# Reshaping a minibinder against a DUF3231 family protein

The target is a DUF3231 family protein from Sporolactobacillus.

Target sequence: MPNVMEIAGSAIQRLGSFVDTQKLPITIGEAMSCWTYSAYLDGVIVHEQIALNTTKDRELLQLFKDAVQVARSHKKEVNEFMKQEGIVMPEGTQDKPVSDPDAIPNGVKFSDKELINTLQINLVAAMNECALFASESVRTDIGLMFFKFQVDKMLLGQQSKKLAQKKGWFQMPPAYNSPGLD

Starting binder: NKKEEILKFLKDALEEIYKANEEYVDDSAEYILNKDQVEELKEYLKKLKDWYFSIIEEAVDKLF

Predicted complex (target, then binder):
């Protein structure tokens, strides 16, 4: 379900690619950013696949399907870029096979609240890293790629937060800036 | 004209993305990010917005 911001982010990336006529040599920092993000995506895909095998809540299942789709799309794009640039790929992880949620022992089964909380933490971390990688980039194509990734993660984060509010799956730290204001 | 309309549409969309980013970052300040991380991320997002305004202008100029 395309969001206007998601469409705009993709359109801006395409327009930037149209005007980006000269490719500078990739910097060590830029190569490391690509490597780091690809390795990060391997880890979150594993967690998201575990969530797909764990939750029986239909709405949370759909959220994790969307999260896996976004992570796989980002991994494909950054990995194709890394191959084109000759960057050594991080060691990948194995996909988790589809499994029966009812077969998970209770002592290791994540609750829906735990699953969505970890997803929210991972999405904020990804948004932050992508904003940093984009802002540090010298090459326009790398900056545009990480900006689009940043927008995608932010939108998914908003979606996750709305579902958590609807379901009462909140983890709210105490307000730091207003202690004791009734 | 068509050039000015497309330019306005893209710039307006970028402003909406920037506003959405700021709101999400502020919400996360109470939840995941500390104050220094929030400020640093907002600086990155502002820099990116300014950079993309210039890219949009260049691309639209070359198309029309």
């Amino acid at each position: 379900m395309p969001n206007v911001m998601e469409i705009a982010g993709s359109a801006i990336q395409r327009l930037g690619s149209f005007v980006d006529t000269q490719k500078l040599p990739i910097t060590i920092g830029e190569a490391m950013s690509c490597w780091t993000y690809s390795a990060y995506l391997d880890g979150v895909i594993v967690h998201e696949q575990i969530a797909l095998n764990t939750t029986k809540d239909r709405e949370l299942l759909q959220l994790f399907k969307d999260a896996v789709q976004v992570a796989r799309s980002h991994k494909k794009e950054v990995n194709e870029f890394m191959k084109q640039e000759g960057i050594v790929m991080p060691e990948g992880t194995q996909d988790k096979p589809v499994s029966d949620p009812d077969a998970i022992p209770n002592g290791v089964k994540f609750s829906d609240k735990e699953l969505i909380n970890t997803l929210q933490i991972n999405l904020v971390a990804a948004m932050n890293e992508c904003a940093l990688f984009a802002s540090e980039s010298v090459r326009t194509d790398i900056g545009l790629m990480f900006f689009k990734f940043q927008v995608d993660k932010m939108l998914l984060g908003q979606q996750s937060k709305k579902l958590a509010q609807k379901k009462g799956w909140f983890q709210m730290p105490p307000a730091y800036n207003s202690p004791g204001l009734d | 004209n068509k050039k000015e309309e497309i330019l306005k549409f893209l710039k307006d969309a970028l402003e909406e993305i920037y506003k959405a980013n700021e709101e999400y970052v502020d919400d996360s300040a109470e939840y995941i990010l500390n104050k220094d991380q929030v400020e640093e991320l907002k600086e990155y997002l502002k820099k990116l917005k300014d950079w993309y305004f210039s890219i949009i202008e260049e691309a639209v100029d070359k198309l029309f």

All structures and binding outcomes here are computational predictions, and none has been measured.

## Round 1: A20→Y

With A20→Y, predicted binding was much weaker. In the binder's first helix, A20 had nestled against target M5 and M154. Tyrosine left the binder without a reliable docked position, which suggests that this spot had no room for a large ring. The starting design remained the baseline.

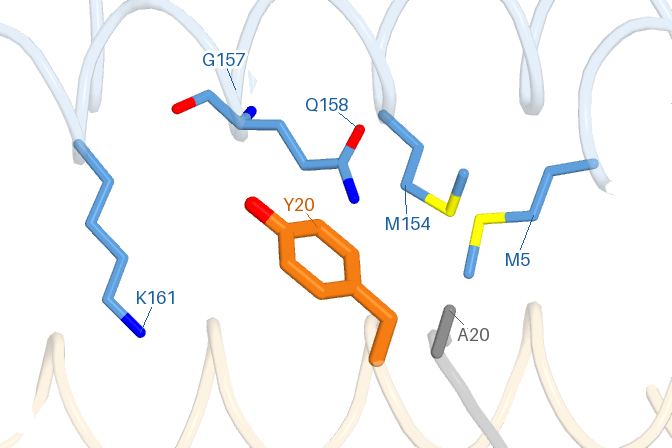
A20→Y near target M5, M154 and Q158, with the old side chain in gray, the new one in orange and target residues in blue. Only one of the repeated predictions is pictured each time, with dashes for its possible hydrogen bonds; the text follows the consensus of the predictions, so the two can differ.

## Round 2: Y44→N

Y44→N greatly improved the modelled interface. Y44, in the binder's second helix, had rested on target A131, L132 and S135. Asparagine kept the contact with L132 and added a hydrogen bond to target N128, so a compact amide may suit this partly polar surface better than a bulky ring.

The first helix also adjusted: binder I6, F9 and L10 found new contacts, while I17 and A20 left target M5. This design became the baseline.

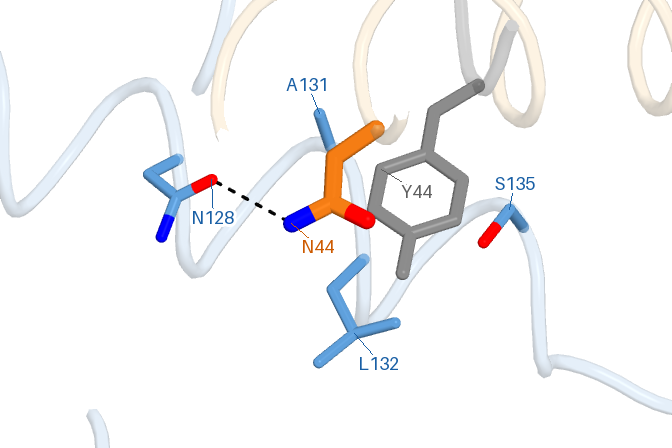
Y44→N beside target N128, A131, L132 and S135.

## Round 3: N21→S + N44→R

Predicted binding weakened with N21→S + N44→R. In the binder's first helix, the shorter serine preserved the hydrogen bond to target Q150 but no longer reached M154. Arginine at 44 lay against target L132 and S135 without the hydrogen bond to N128, and the binder shifted on the target. Either lost interaction could have mattered, and neither mutation was kept.

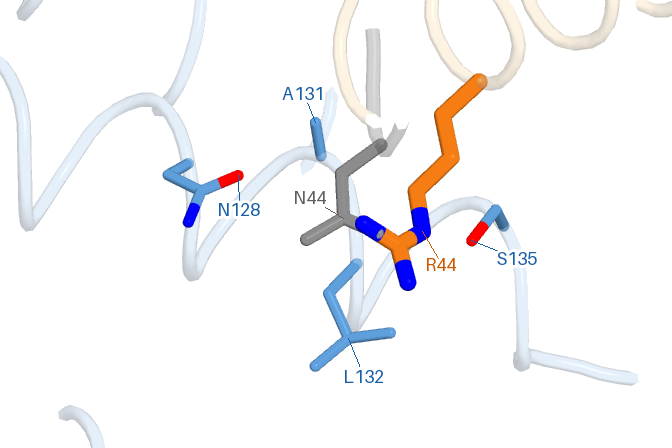
N44→R with target N128, A131, L132 and S135.

## Round 4: I56→G

The modelled interface deteriorated with I56→G. From the binder's second helix, I56 had pressed against target L15, which glycine only grazed. Removing the side chain probably cost hydrophobic packing, and glycine also tends to destabilize helices. The baseline kept isoleucine.

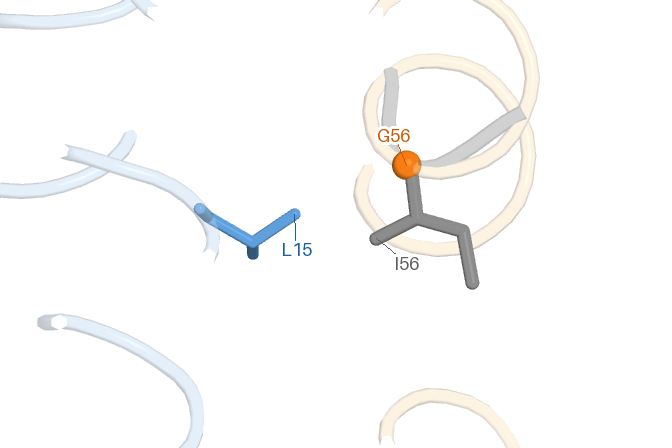
I56→G next to target L15.

## Round 5: E16→L

E16→L left predicted binding essentially unchanged. Glutamate and leucine both touched target I7 from the binder's first helix, and a few contacts elsewhere were exchanged. A more hydrophobic side chain apparently offered no advantage here, and the mutation was not adopted.

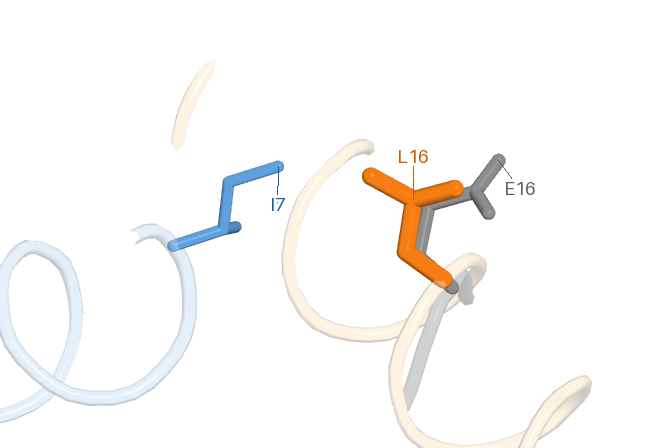
E16→L alongside target I7.

## Round 6: E40→K + L41→I

E40→K + L41→I gave weaker predicted binding. Both positions lie in the binder's second helix. E40 had only brushed target N128, and lysine found no lasting partner. L41 had contacted target M127 and N128, whereas isoleucine, which branches closer to the backbone, reached only N128. The altered shape may have hurt, but its effect could not be separated from the charge reversal. The baseline stood.

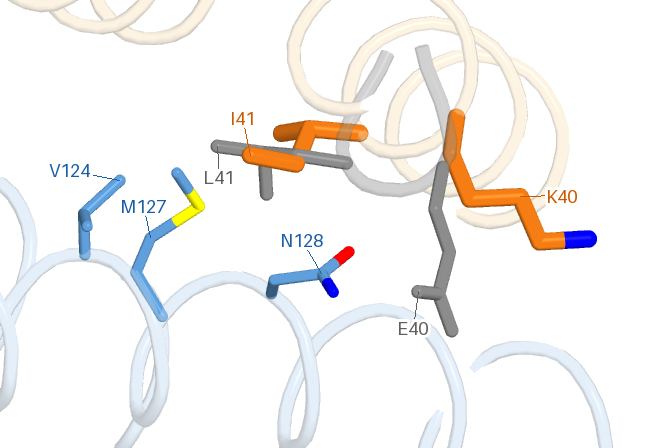
E40→K + L41→I near target V124, M127 and N128.

## Round 7: Y31→F + W51→R

The modelled interface improved with Y31→F + W51→R. Y31, in the binder's first helix, had leaned on target F170, M172 and P173, but phenylalanine made no persistent contact. In the second helix, W51 had packed against target A134, S135, G143 and L144 and hydrogen-bonded to the backbone of A134 and S137. Arginine gave up that packing and bonded to the backbone of A134 and S135, a natural role for a flexible hydrogen-bond donor near the end of a target helix.

The binder also moved. Its I17 and A20 returned to target M5 and its L33 reached N128, while the contacts that I6, F9 and L10 had gained in round 2 disappeared. The benefit may have come from this repositioning, and neither mutation could be credited alone. Both entered the baseline.

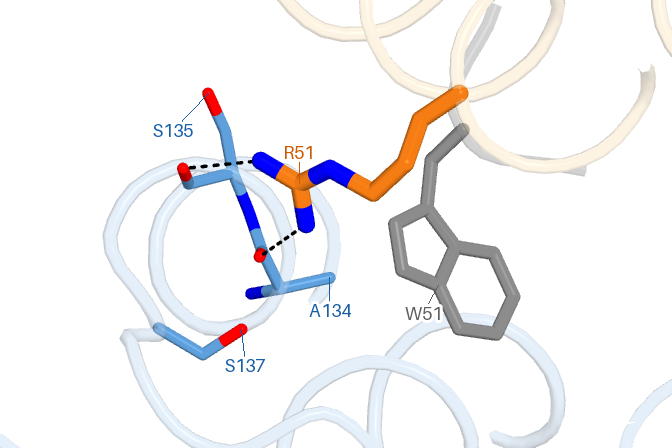
W51→R beside target A134, S135 and S137, with the old binder superimposed on the new pose.

## Round 8: L48→F

Predicted binding was weaker after L48→F. In the binder's second helix, L48 had fitted among target A131, A134, S135 and F147. Phenylalanine lost the S135 contact, and binder K47 and R51 lost their hydrogen bonds to that residue's backbone. The larger ring plausibly disturbed its neighbors' fit, and leucine was retained.

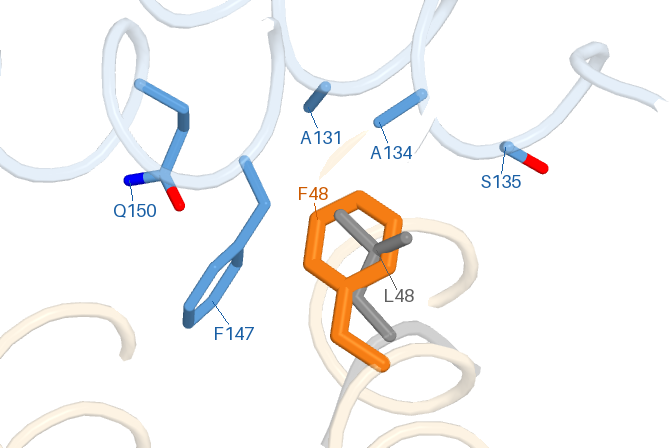
L48→F among target A131, A134, S135 and F147.

## Round 9: I32→Y

I32→Y made no appreciable difference to the modelled interface. Late in the binder's first helix, tyrosine maintained isoleucine's packing against target I121 and V124, reached Q120 and hydrogen-bonded to N117. The site seemed to tolerate a ring, though the contacts did not explain why these additions brought no gain. I32 stayed in the baseline.

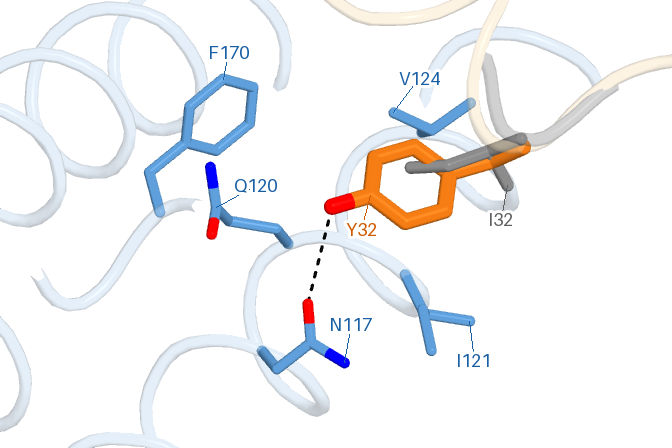
I32→Y with target N117, Q120, I121 and V124.

## Round 10: I17→E + E40→D

With I17→E + E40→D, the modelled interface deteriorated sharply. In the binder's first helix, glutamate met the same target residues as isoleucine had: M5, F147 and V151. All are nonpolar, so none could compensate for taking a charged group out of water. Binder A20 also lost M5 and M154.

Aspartate at 40 lost only a glancing contact with target L132. The charge at 17 was therefore the likelier cause, although it was not tested alone. The pair was discarded.

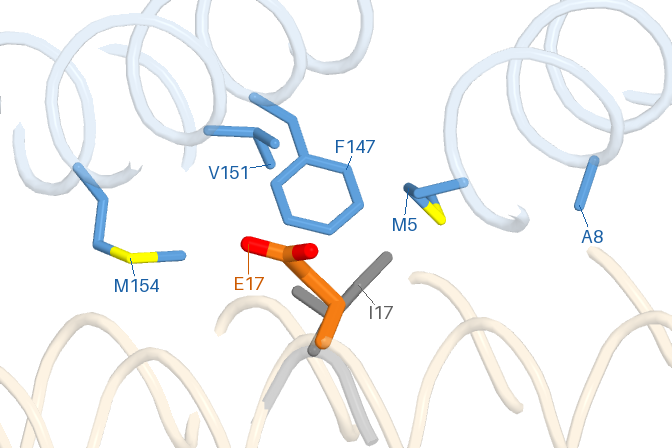
I17→E facing target M5, F147 and V151.

## Round 11: L33→Q

L33→Q made predicted binding far weaker. From the loop between the binder's helices, L33 had packed against target V124 and N128. Glutamine held neither contact, and nearby binder A29 and I32 lost V124 and I121, respectively. Leucine probably served as a hydrophobic anchor for this end of the binder, and it remained in the baseline.

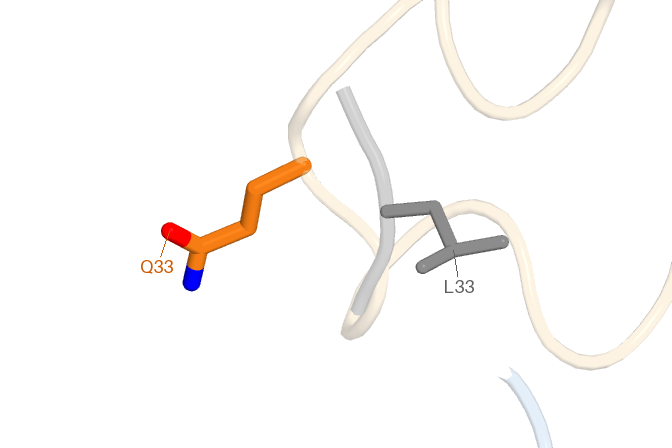
L33→Q, with the old binder overlaid on the new pose and no target residue near enough to show.

## Round 12: A20→E + L45→E

Predicted binding fell steeply with A20→E + L45→E. Glutamate at 20 still touched target M5 and M154 and gained a hydrogen bond to Q158. In the binder's second helix, L45 had packed against target M127 and Q150, and its replacement made only a hydrogen bond to Q150. Meanwhile, binder N21 lost its own bond to Q150, and L48 lost target F147.

The new hydrogen bonds likely could not repay the lost packing and the cost of placing charges beside methionines. Each mutation's share was unresolved, and both were dropped.

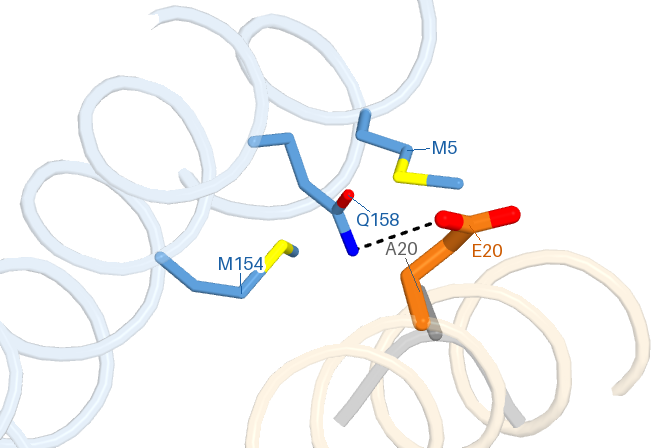
A20→E near target M5, M154 and Q158.

## Round 13: F9→W

Predicted binding held steady with F9→W. Early in the binder's first helix, F9 had no consistent partner in this baseline, whereas the larger tryptophan reached target A8. That peripheral contact seemed to add little, and the mutation was not carried forward.

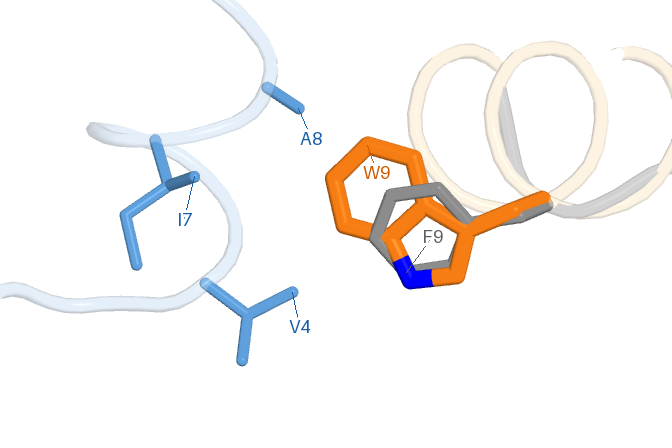
F9→W beside target V4, I7 and A8.

## Round 14: Y24→H + N44→Y

Y24→H + N44→Y caused a large deterioration in the modelled interface. In the binder's first helix, Y24 had spanned target V124, M127, M154, G157 and Q158. The smaller histidine no longer reached M154 or Q158.

N44 had by now settled against target A131 and S135, hydrogen-bonding to the latter. Tyrosine touched only L132, and binder K47 also lost a hydrogen bond to S135. Round 2 had already favored asparagine over tyrosine, so the reversal probably contributed, leaving histidine's effect uncertain. The baseline was unchanged.

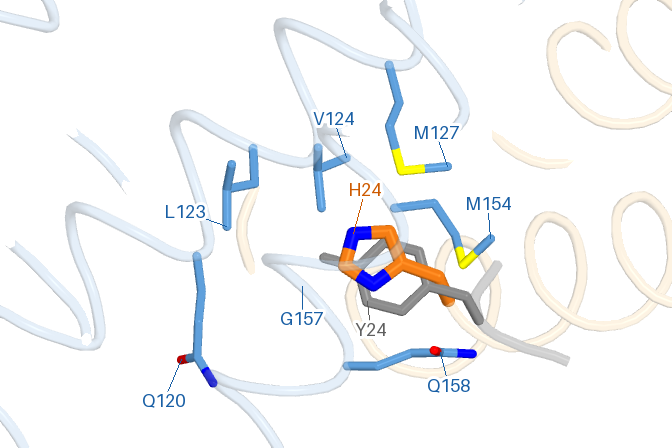
Y24→H among target V124, M127, M154, G157 and Q158.

## Round 15: N1→S

The modelled interface was about the same with N1→S. Neither residue engaged the target consistently from the binder's N-terminus, which would account for the lack of effect. The mutation was not kept.

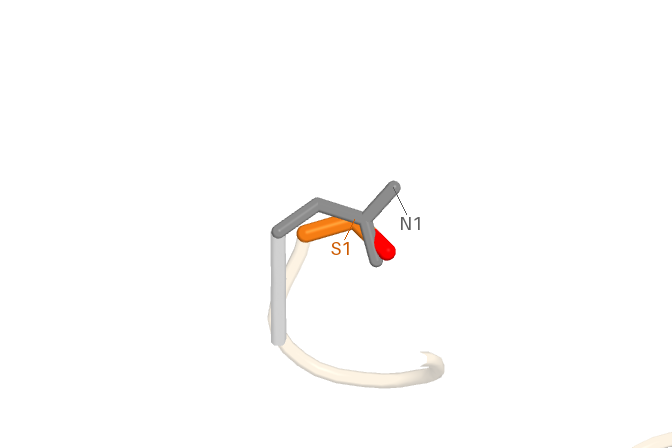
N1→S, with no target residue close enough to appear.

## The resulting design

The best design came from round 7 and carried Y31→F + Y44→N + W51→R. Its interface was modelled with confidence, and its predicted binding was much stronger than the starting design's.

Final binder: NKKEEILKFLKDALEEIYKANEEYVDDSAEFILNKDQVEELKENLKKLKDRYFSIIEEAVDKLF

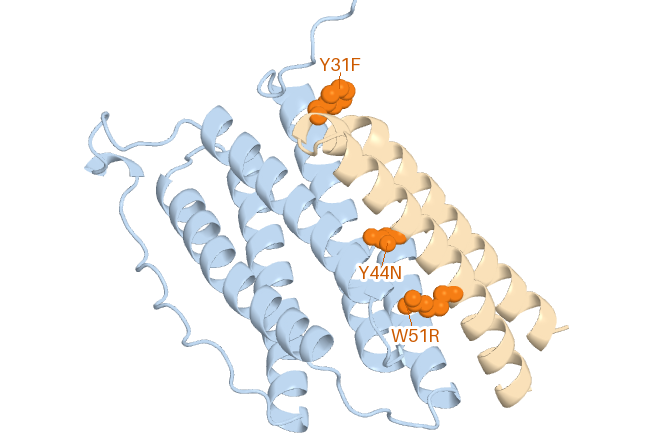
The complete final complex, with the target in pale blue, the binder in pale orange and side chains that differ from the start as orange spheres.

## What this target wants from a binder

The predictions favored well-fitted nonpolar side chains along the main interface. Single mutations supported a small alanine at binder position 20 against target M5 and M154, leucine at 33 against V124 and N128, leucine at 48 beside A131 and F147, and isoleucine at 56 near I12 and L15. Paired mutations suggested, less directly, keeping binder I17 and L45 hydrophobic, Y24 large enough to span its patch, and N21 for both packing and a hydrogen bond to target Q150.

Around target S135, the models favored hydrogen-bonding side chains. The clearest case was the compact asparagine at binder position 44, accompanied by K47 and R51, although R51 was tested only together with F31.

The predictions argued against tyrosine at binder positions 20 and 44, phenylalanine at 48, glutamine at 33 and glycine at 56, and probably against acidic residues at 17, 20 and 45. Positions 1, 9, 16 and 32 tolerated the mutations tried, but added contacts alone did not ensure stronger predicted binding.